Q: The target is the CRISPR-associated endoribonuclease Cas2: MFVVMAYDINVKRVNKALKIGRRYLSWTQNSLFEGELTKAQLAKLKAELKKVIKEDEDSIVFYLVRRPQYMERQVMGKEKGELGLIL

The starting nanobody, numbered sequentially along its chain, is: QVQLQESGGGLVQAGGSLRLSCTYSGQTSSIRMIGWFRQAPGKERETVATIWMVVGYIQYADAVKGRFTISRDNAKDTVYLEMNSLKPEDTAVYYCASLTFINIRTPEWNWGQGTQVTVSS

Folding the sequences together gives this model.
Amino acid sequence: MFVVMAYDINVKRVNKALKIGRRYLSWTQNSLFEGELTKAQLAKLKAELKKVIKEDEDSIVFYLVRRPQYMERQVMGKEKGELGLIL
Amino acid sequence: QVQLQESGGGLVQAGGSLRLSCTYSGQTSSIRMIGWFRQAPGKERETVATIWMVVGYIQYADAVKGRFTISRDNAKDTVYLEMNSLKPEDTAVYYCASLTFINIRTPEWNWGQGTQVTVSS
Repeated sequence: MFVVMAYDINVKRVNKALKIGRRYLSWTQNSLFEGELTKAQLAKLKAELKKVIKEDEDSIVFYLVRRPQYMERQVMGKEKGELGLIL
Repeated sequence: QVQLQESGGGLVQAGGSLRLSCTYSGQTSSIRMIGWFRQAPGKERETVATIWMVVGYIQYADAVKGRFTISRDNAKDTVYLEMNSLKPEDTAVYYCASLTFINIRTPEWNWGQGTQVTVSS
């Protein structure tokens, strides 16, 4: 599946999170990773990030692109945004 | 703000071919994906094909697989849709659209004005 990971992580923790993200996805824009992952790889990525982030301060949003017209949104940590329009 | 303009639509006989062009401008460095969508009269808009602009990941709707090809030309800021083996069922207004991530809270869609494709039997 294709995954977009958007993040807002405190500077104290962001470098550790970036090292983890780069092992799974491409860092393609400020605060954005994207790439193709299996379900198992996505689960491992989430587990590693959960060990680094502070859930009451940090925010990670995953967009799962399973079909061209559908993105599933999943939040880790603090919700900081409105749900976008999904086609 | 991203602006998109489609061209290349027209009238074609069944079995024929067309190539649509989508030229994009504005804040183009923020574009993550460009896609082609279509809407026939009385029907909902549907996705045709998408391309993720940085990593090159491409997806097609089942109805067009093997007949349509999406591609890009970075030098011209243009995404193409090559449509082959056209059927009357492909008759629709074809839209180009972009997906941008301005922040993690709000992915944003920008739409072109559309170009008519009519396939006659």

A: Every structure and effect on binding here is computed, a model's judgment of the interface rather than a measurement.

Q: What does the first trial, W109Y in the binder's CDR3, do?

A: It is predicted to be tolerated, ranking about level, so the start remains the working design. W109 rests against target L87, while tyrosine finds no steady partner, suggesting that this contact contributes little.

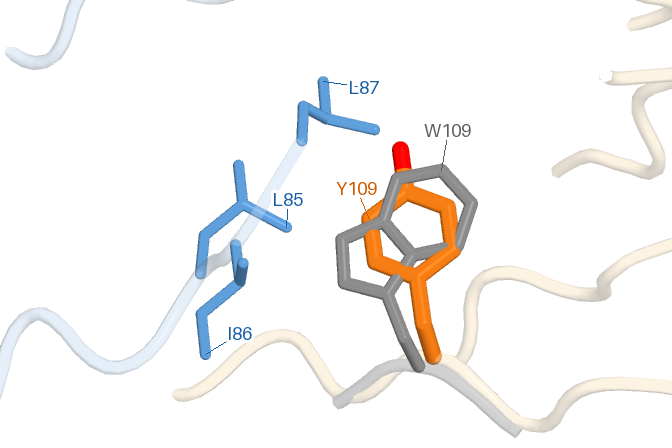
W109Y is shown with the old side chain gray, the new one orange, and target L85, I86 and L87 blue. Each close-up shows one of several predicted models, with close polar atoms joined by dashes; the text follows the consensus of the predictions, so the two can differ.

Q: What about I104M with P107L, also in CDR3?

A: The ranking is essentially unchanged, and neither is kept. Methionine retains isoleucine's contacts with target A6, Y7 and D8, adds S59, I60 and V61, and hydrogen-bonds through its backbone to Y63. Leucine, like proline, lies against target Y63. Elsewhere, binder R32 gains a salt bridge to target E34, while binder L99 loses target M71. Added contacts need not raise a ranking.

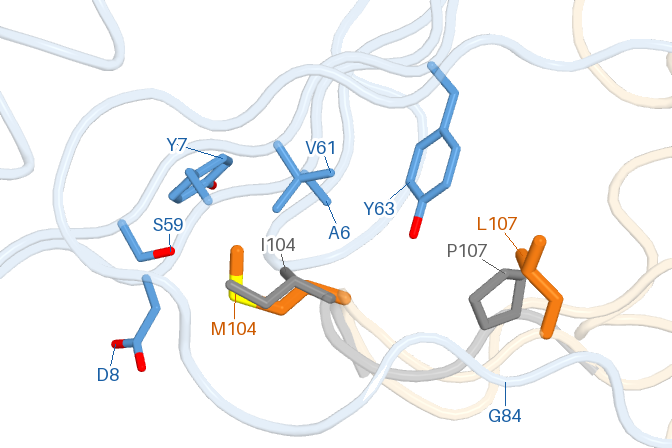
I104M and P107L are shown with target A6, Y7, D8, S59, V61 and Y63.

Q: And W52V in CDR2 together with W109M?

A: The pair ranks far lower. Binder W52 covers target F2, V4 and V65, and binder W109 meets target L87, but the variant cannot be placed reliably. Valine may be too small for that hydrophobic patch, though this trial cannot separate the mutations.

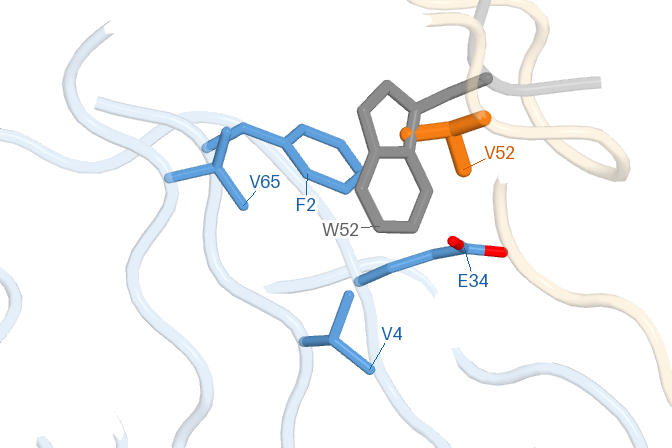
W52V is shown with target F2, V4, E34 and V65.

Q: How does T50A in CDR2 fare?

A: It ranks higher and enters the working design. Threonine only grazes target P68, whereas alanine packs against it, perhaps because a smaller, nonpolar side chain lets the ring settle closer. Binder Q59 gains a hydrogen bond to the target's R66 backbone, and binder P107 reaches target M71. Binder R105 gives up its bond to the target's K80 backbone and its contact with G81.

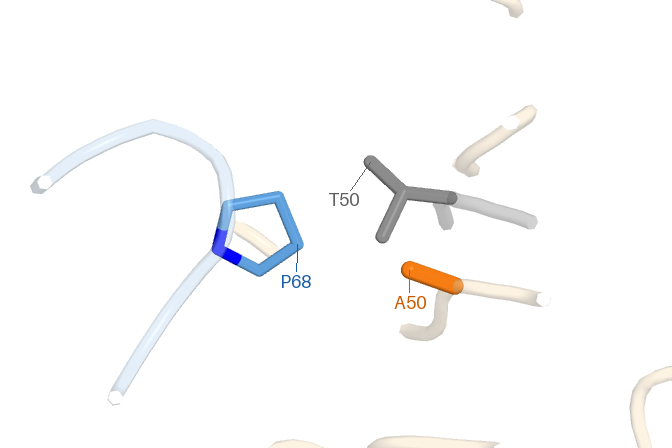
T50A is shown beside target P68.

Q: What happens with W52N and Y57V, both in CDR2?

A: Together they are predicted to be severely damaging. They remove the tryptophan over the hydrophobic patch and a tyrosine that touches target F2 and hydrogen-bonds to E36. No dependable binding orientation emerges. Lost aromatic surface is a plausible cause, with each mutation's share unknown.

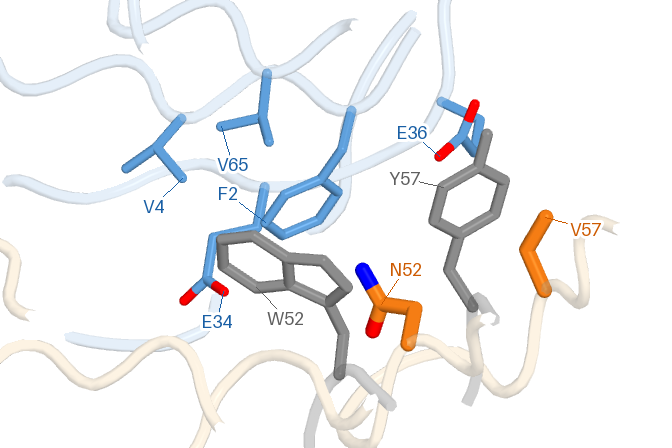
W52N and Y57V are shown with target F2, V4, E36 and V65.

Q: Suppose W52N is paired with N103Y in CDR3?

A: This also ranks far lower, again without a reliable placement. Binder N103 has no steady target contact to lose, so suspicion falls on putting a small polar asparagine over target F2, V4 and V65. The new tyrosine could still do harm of its own.

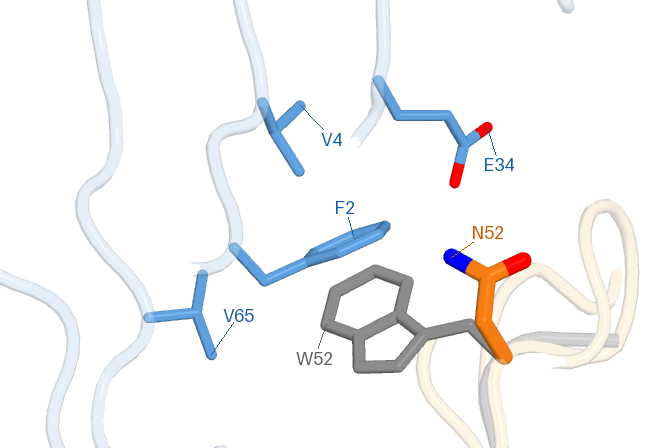
W52N, laid onto the earlier design's pose, is shown with target F2, V4 and V65.

Q: What does V54A in CDR2 do?

A: It is predicted to be advantageous and is carried forward with T50A. Valine and alanine both sit against target T28, so the contacts do not explain the gain.

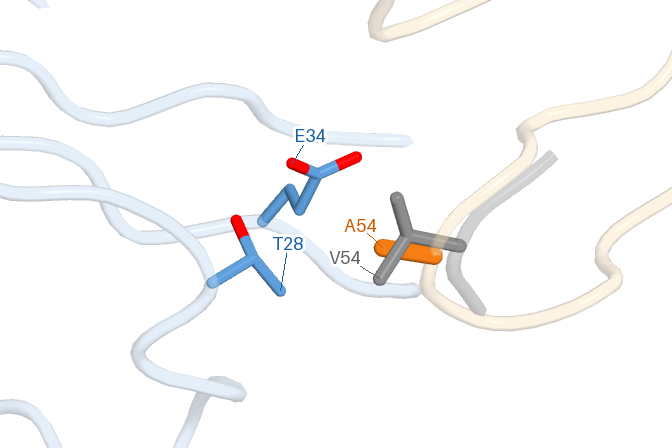
V54A is shown with target T28 and E34.

Q: And R32V in CDR1?

A: It ranks about the same and is not adopted. Arginine hydrogen-bonds to target Q29 and the T28 backbone, lies against Q29 and L32, and forms a salt bridge with E34. Valine merely brushes that surface, and binder Y57 also loses its bond to target E36. These polar interactions seem to bring little net benefit, possibly because water satisfies the same groups.

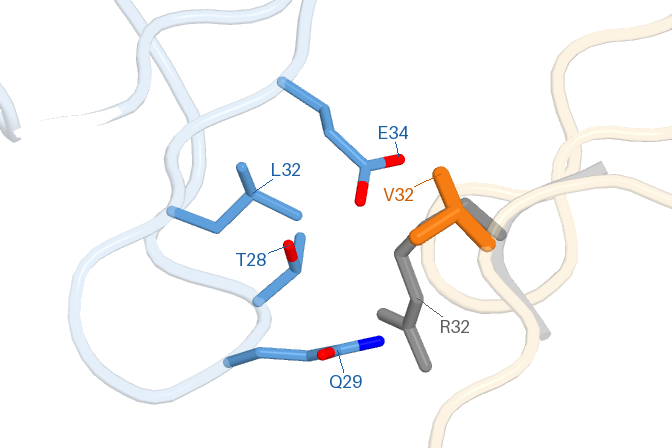
R32V is shown with target T28, Q29, L32 and E34.

Q: How about W52L on its own?

A: The design ranks far lower. Leucine is hydrophobic, yet with it replacing the tryptophan on target F2, V4 and V65, no trustworthy complex is predicted. This isolates position 52 and, consistent with the valine and asparagine variants, suggests that the patch needs a broad, flat ring system.

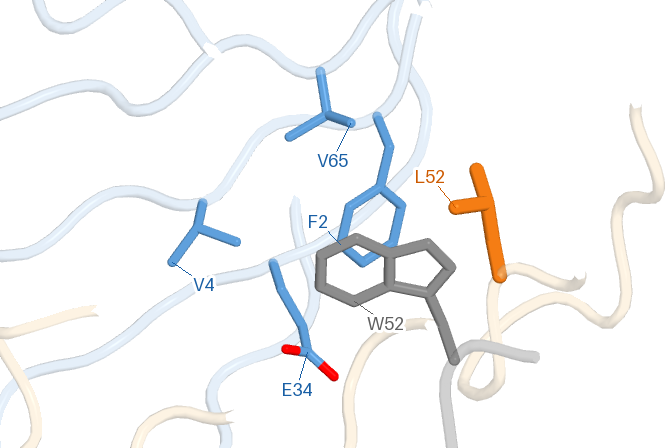
W52L is shown with target F2, V4, E34 and V65.

Q: What comes of Y57R?

A: It is predicted to be strongly damaging. Arginine still touches target F2 and replaces tyrosine's packing and hydrogen bond at E36 with a salt bridge. However, the binder shifts, and its Q59 loses the bond to the target's R66 backbone. Matching charges apparently cannot substitute for the ring's fit.

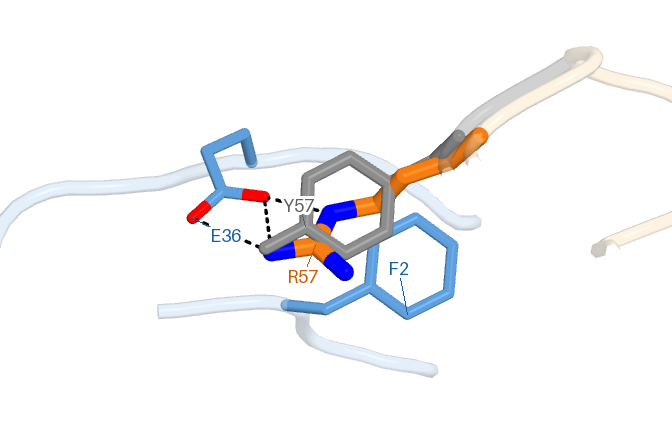
Y57R is shown with target F2 and E36.

Q: What about S30K in CDR1 with R105H in CDR3?

A: The pair ranks higher, and both join the working design. Position 30 only skims target Q29 either way. Arginine at 105 contacts target K80 and forms a salt bridge with E82; histidine keeps K80, drops E82, and hydrogen-bonds to target R73 and, through its backbone, Y63. Binder I104 also gains a backbone bond to target Y63, while binder R32 loses its bond to target T28. Better seating of CDR3 may explain the gain, but neither mutation is tested alone.

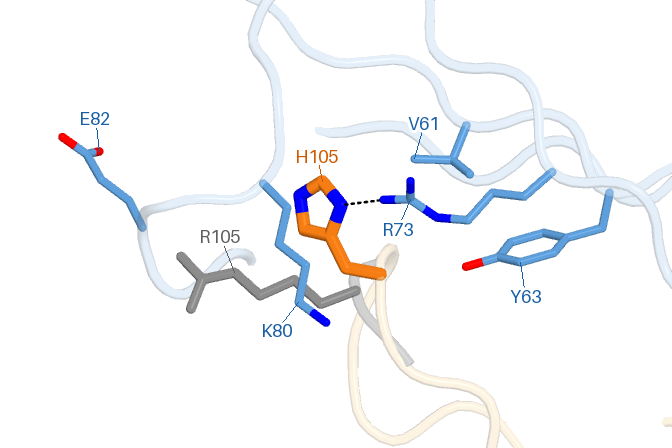
R105H is shown with target Y63, R73, K80 and E82.

Q: How does I104L compare?

A: It ranks lower. Isoleucine nestles among target A6, Y7, D8, S59 and V61, with its backbone bonded to Y63. Leucine meets target S31 instead, and binder H105 loses its bond to target R73. Since leucine is the same size, and flexible methionine occupies this site in an earlier pair, the position of the branch probably matters.

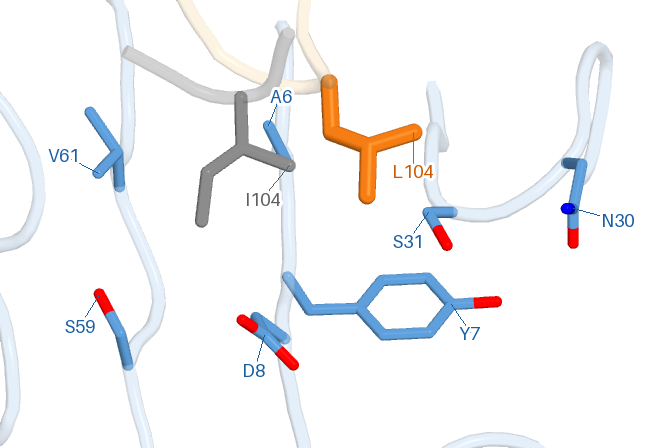
I104L is shown with target A6, Y7, D8, S31, S59 and V61.

Q: And Y57N?

A: This mutation is predicted to be damaging. Asparagine keeps contact with target F2 but loses both packing and hydrogen bonding at E36, probably because it is too short to span them. A new contact between binder H105 and target G81 does not appear to compensate.

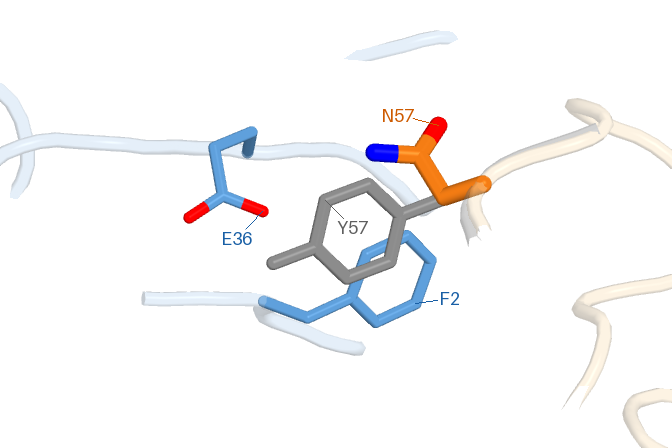
Y57N is shown with target F2 and E36.

Q: What do L99Y and H105V do together in CDR3?

A: They rank far lower. Position 99 stays on target M71. Valine at 105 touches target K80 and G81 but lacks histidine's bonds to Y63 and R73. The binder's I104 loses its backbone bond to target Y63, and its R32 and P107 stop packing against target Q29 and M71, respectively. Either mutation could be unsettling the loop.

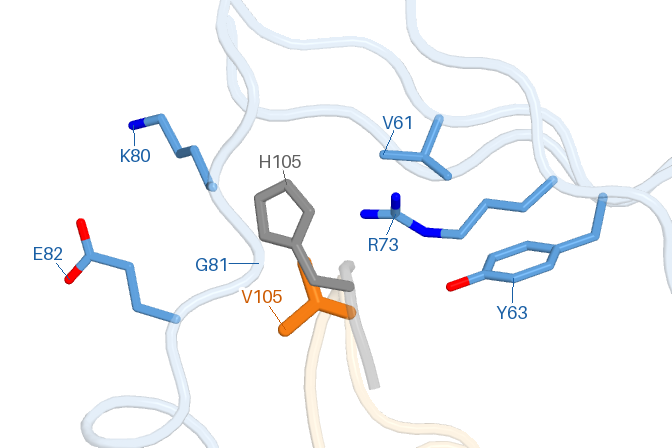
H105V is shown with target Y63, R73, K80 and G81.

Q: What is the result for I104Y?

A: It ranks lower than the working design. Tyrosine leaves isoleucine's site on the target strands for target N30 and S31, giving up the backbone bond to Y63. Hydrogen bonds from binder Y57 to target E36 and binder H105 to target R73 also disappear. The ring may be too bulky for the original site.

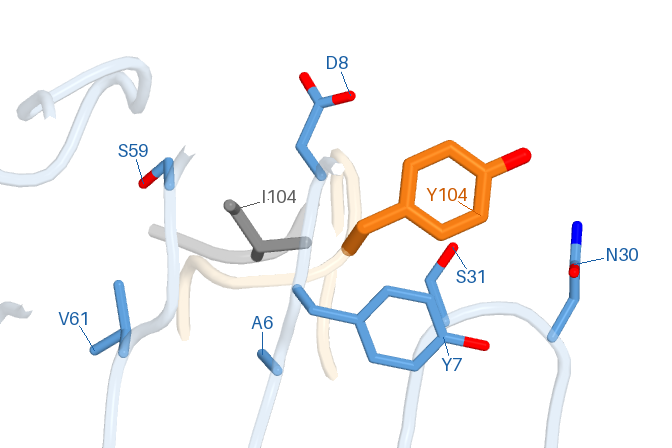
I104Y is shown with target A6, Y7, D8, N30, S31 and V61.

Q: How does F101M in CDR3 turn out?

A: It is predicted to be damaging. Phenylalanine bridges target V4, L32 and Y63, while methionine misses V4. A slender, flexible chain presumably fills this hydrophobic space less well than a ring.

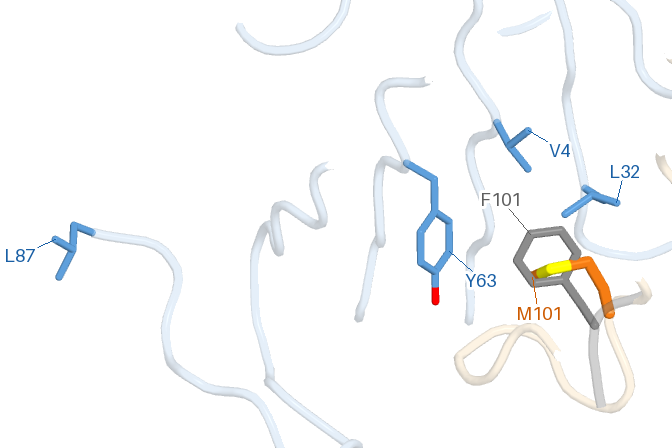
F101M is shown with target V4, L32 and Y63.

Q: And L99Y by itself?

A: It ranks far lower, so this mutation needs no help from H105V to cause a large drop. Tyrosine contacts target M71 as leucine does, and binder W52 now reaches it too. However, binder P107, I104 and H105 lose their links to target M71, V61 and R73, respectively. The extra bulk seems to disturb the rest of CDR3.

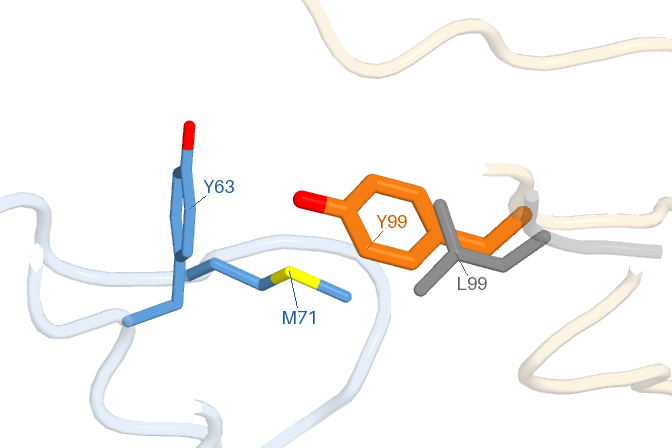
L99Y is shown with target Y63 and M71.

Q: Which design is best overall?

A: The one carrying S30K, T50A, V54A and R105H, which ranks far higher than the start and has a confidently predicted interface: QVQLQESGGGLVQAGGSLRLSCTYSGQTSKIRMIGWFRQAPGKERETVAAIWMAVGYIQYADAVKGRFTISRDNAKDTVYLEMNSLKPEDTAVYYCASLTFINIHTPEWNWGQGTQVTVSS

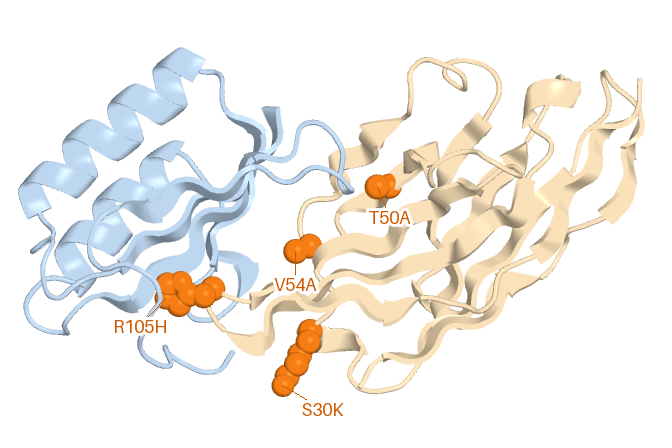
The whole complex is shown with the target pale blue, the binder pale orange, and the side chains changed by S30K, T50A, V54A and R105H as orange spheres.

Q: What does this target want from a binder?

A: The predictions favor aromatic cover for the target's strands: binder W52 over target F2, V4 and V65, binder Y57 across target F2 and E36, and binder F101 against target V4, L32 and Y63. In CDR3 they also favor leucine at 99, isoleucine at 104 and backbone hydrogen bonds to target Y63, with histidine at 105 supported only alongside S30K. Small alanines suit binder positions 50 and 54, while 32 and 109 each tolerate the substitution tried alone.

They argue against shrinking the binder's W52, removing its rings at 57 or 101, putting tyrosine at 99, or using leucine or tyrosine at 104. On this surface, close fit appears to matter more than salt bridges.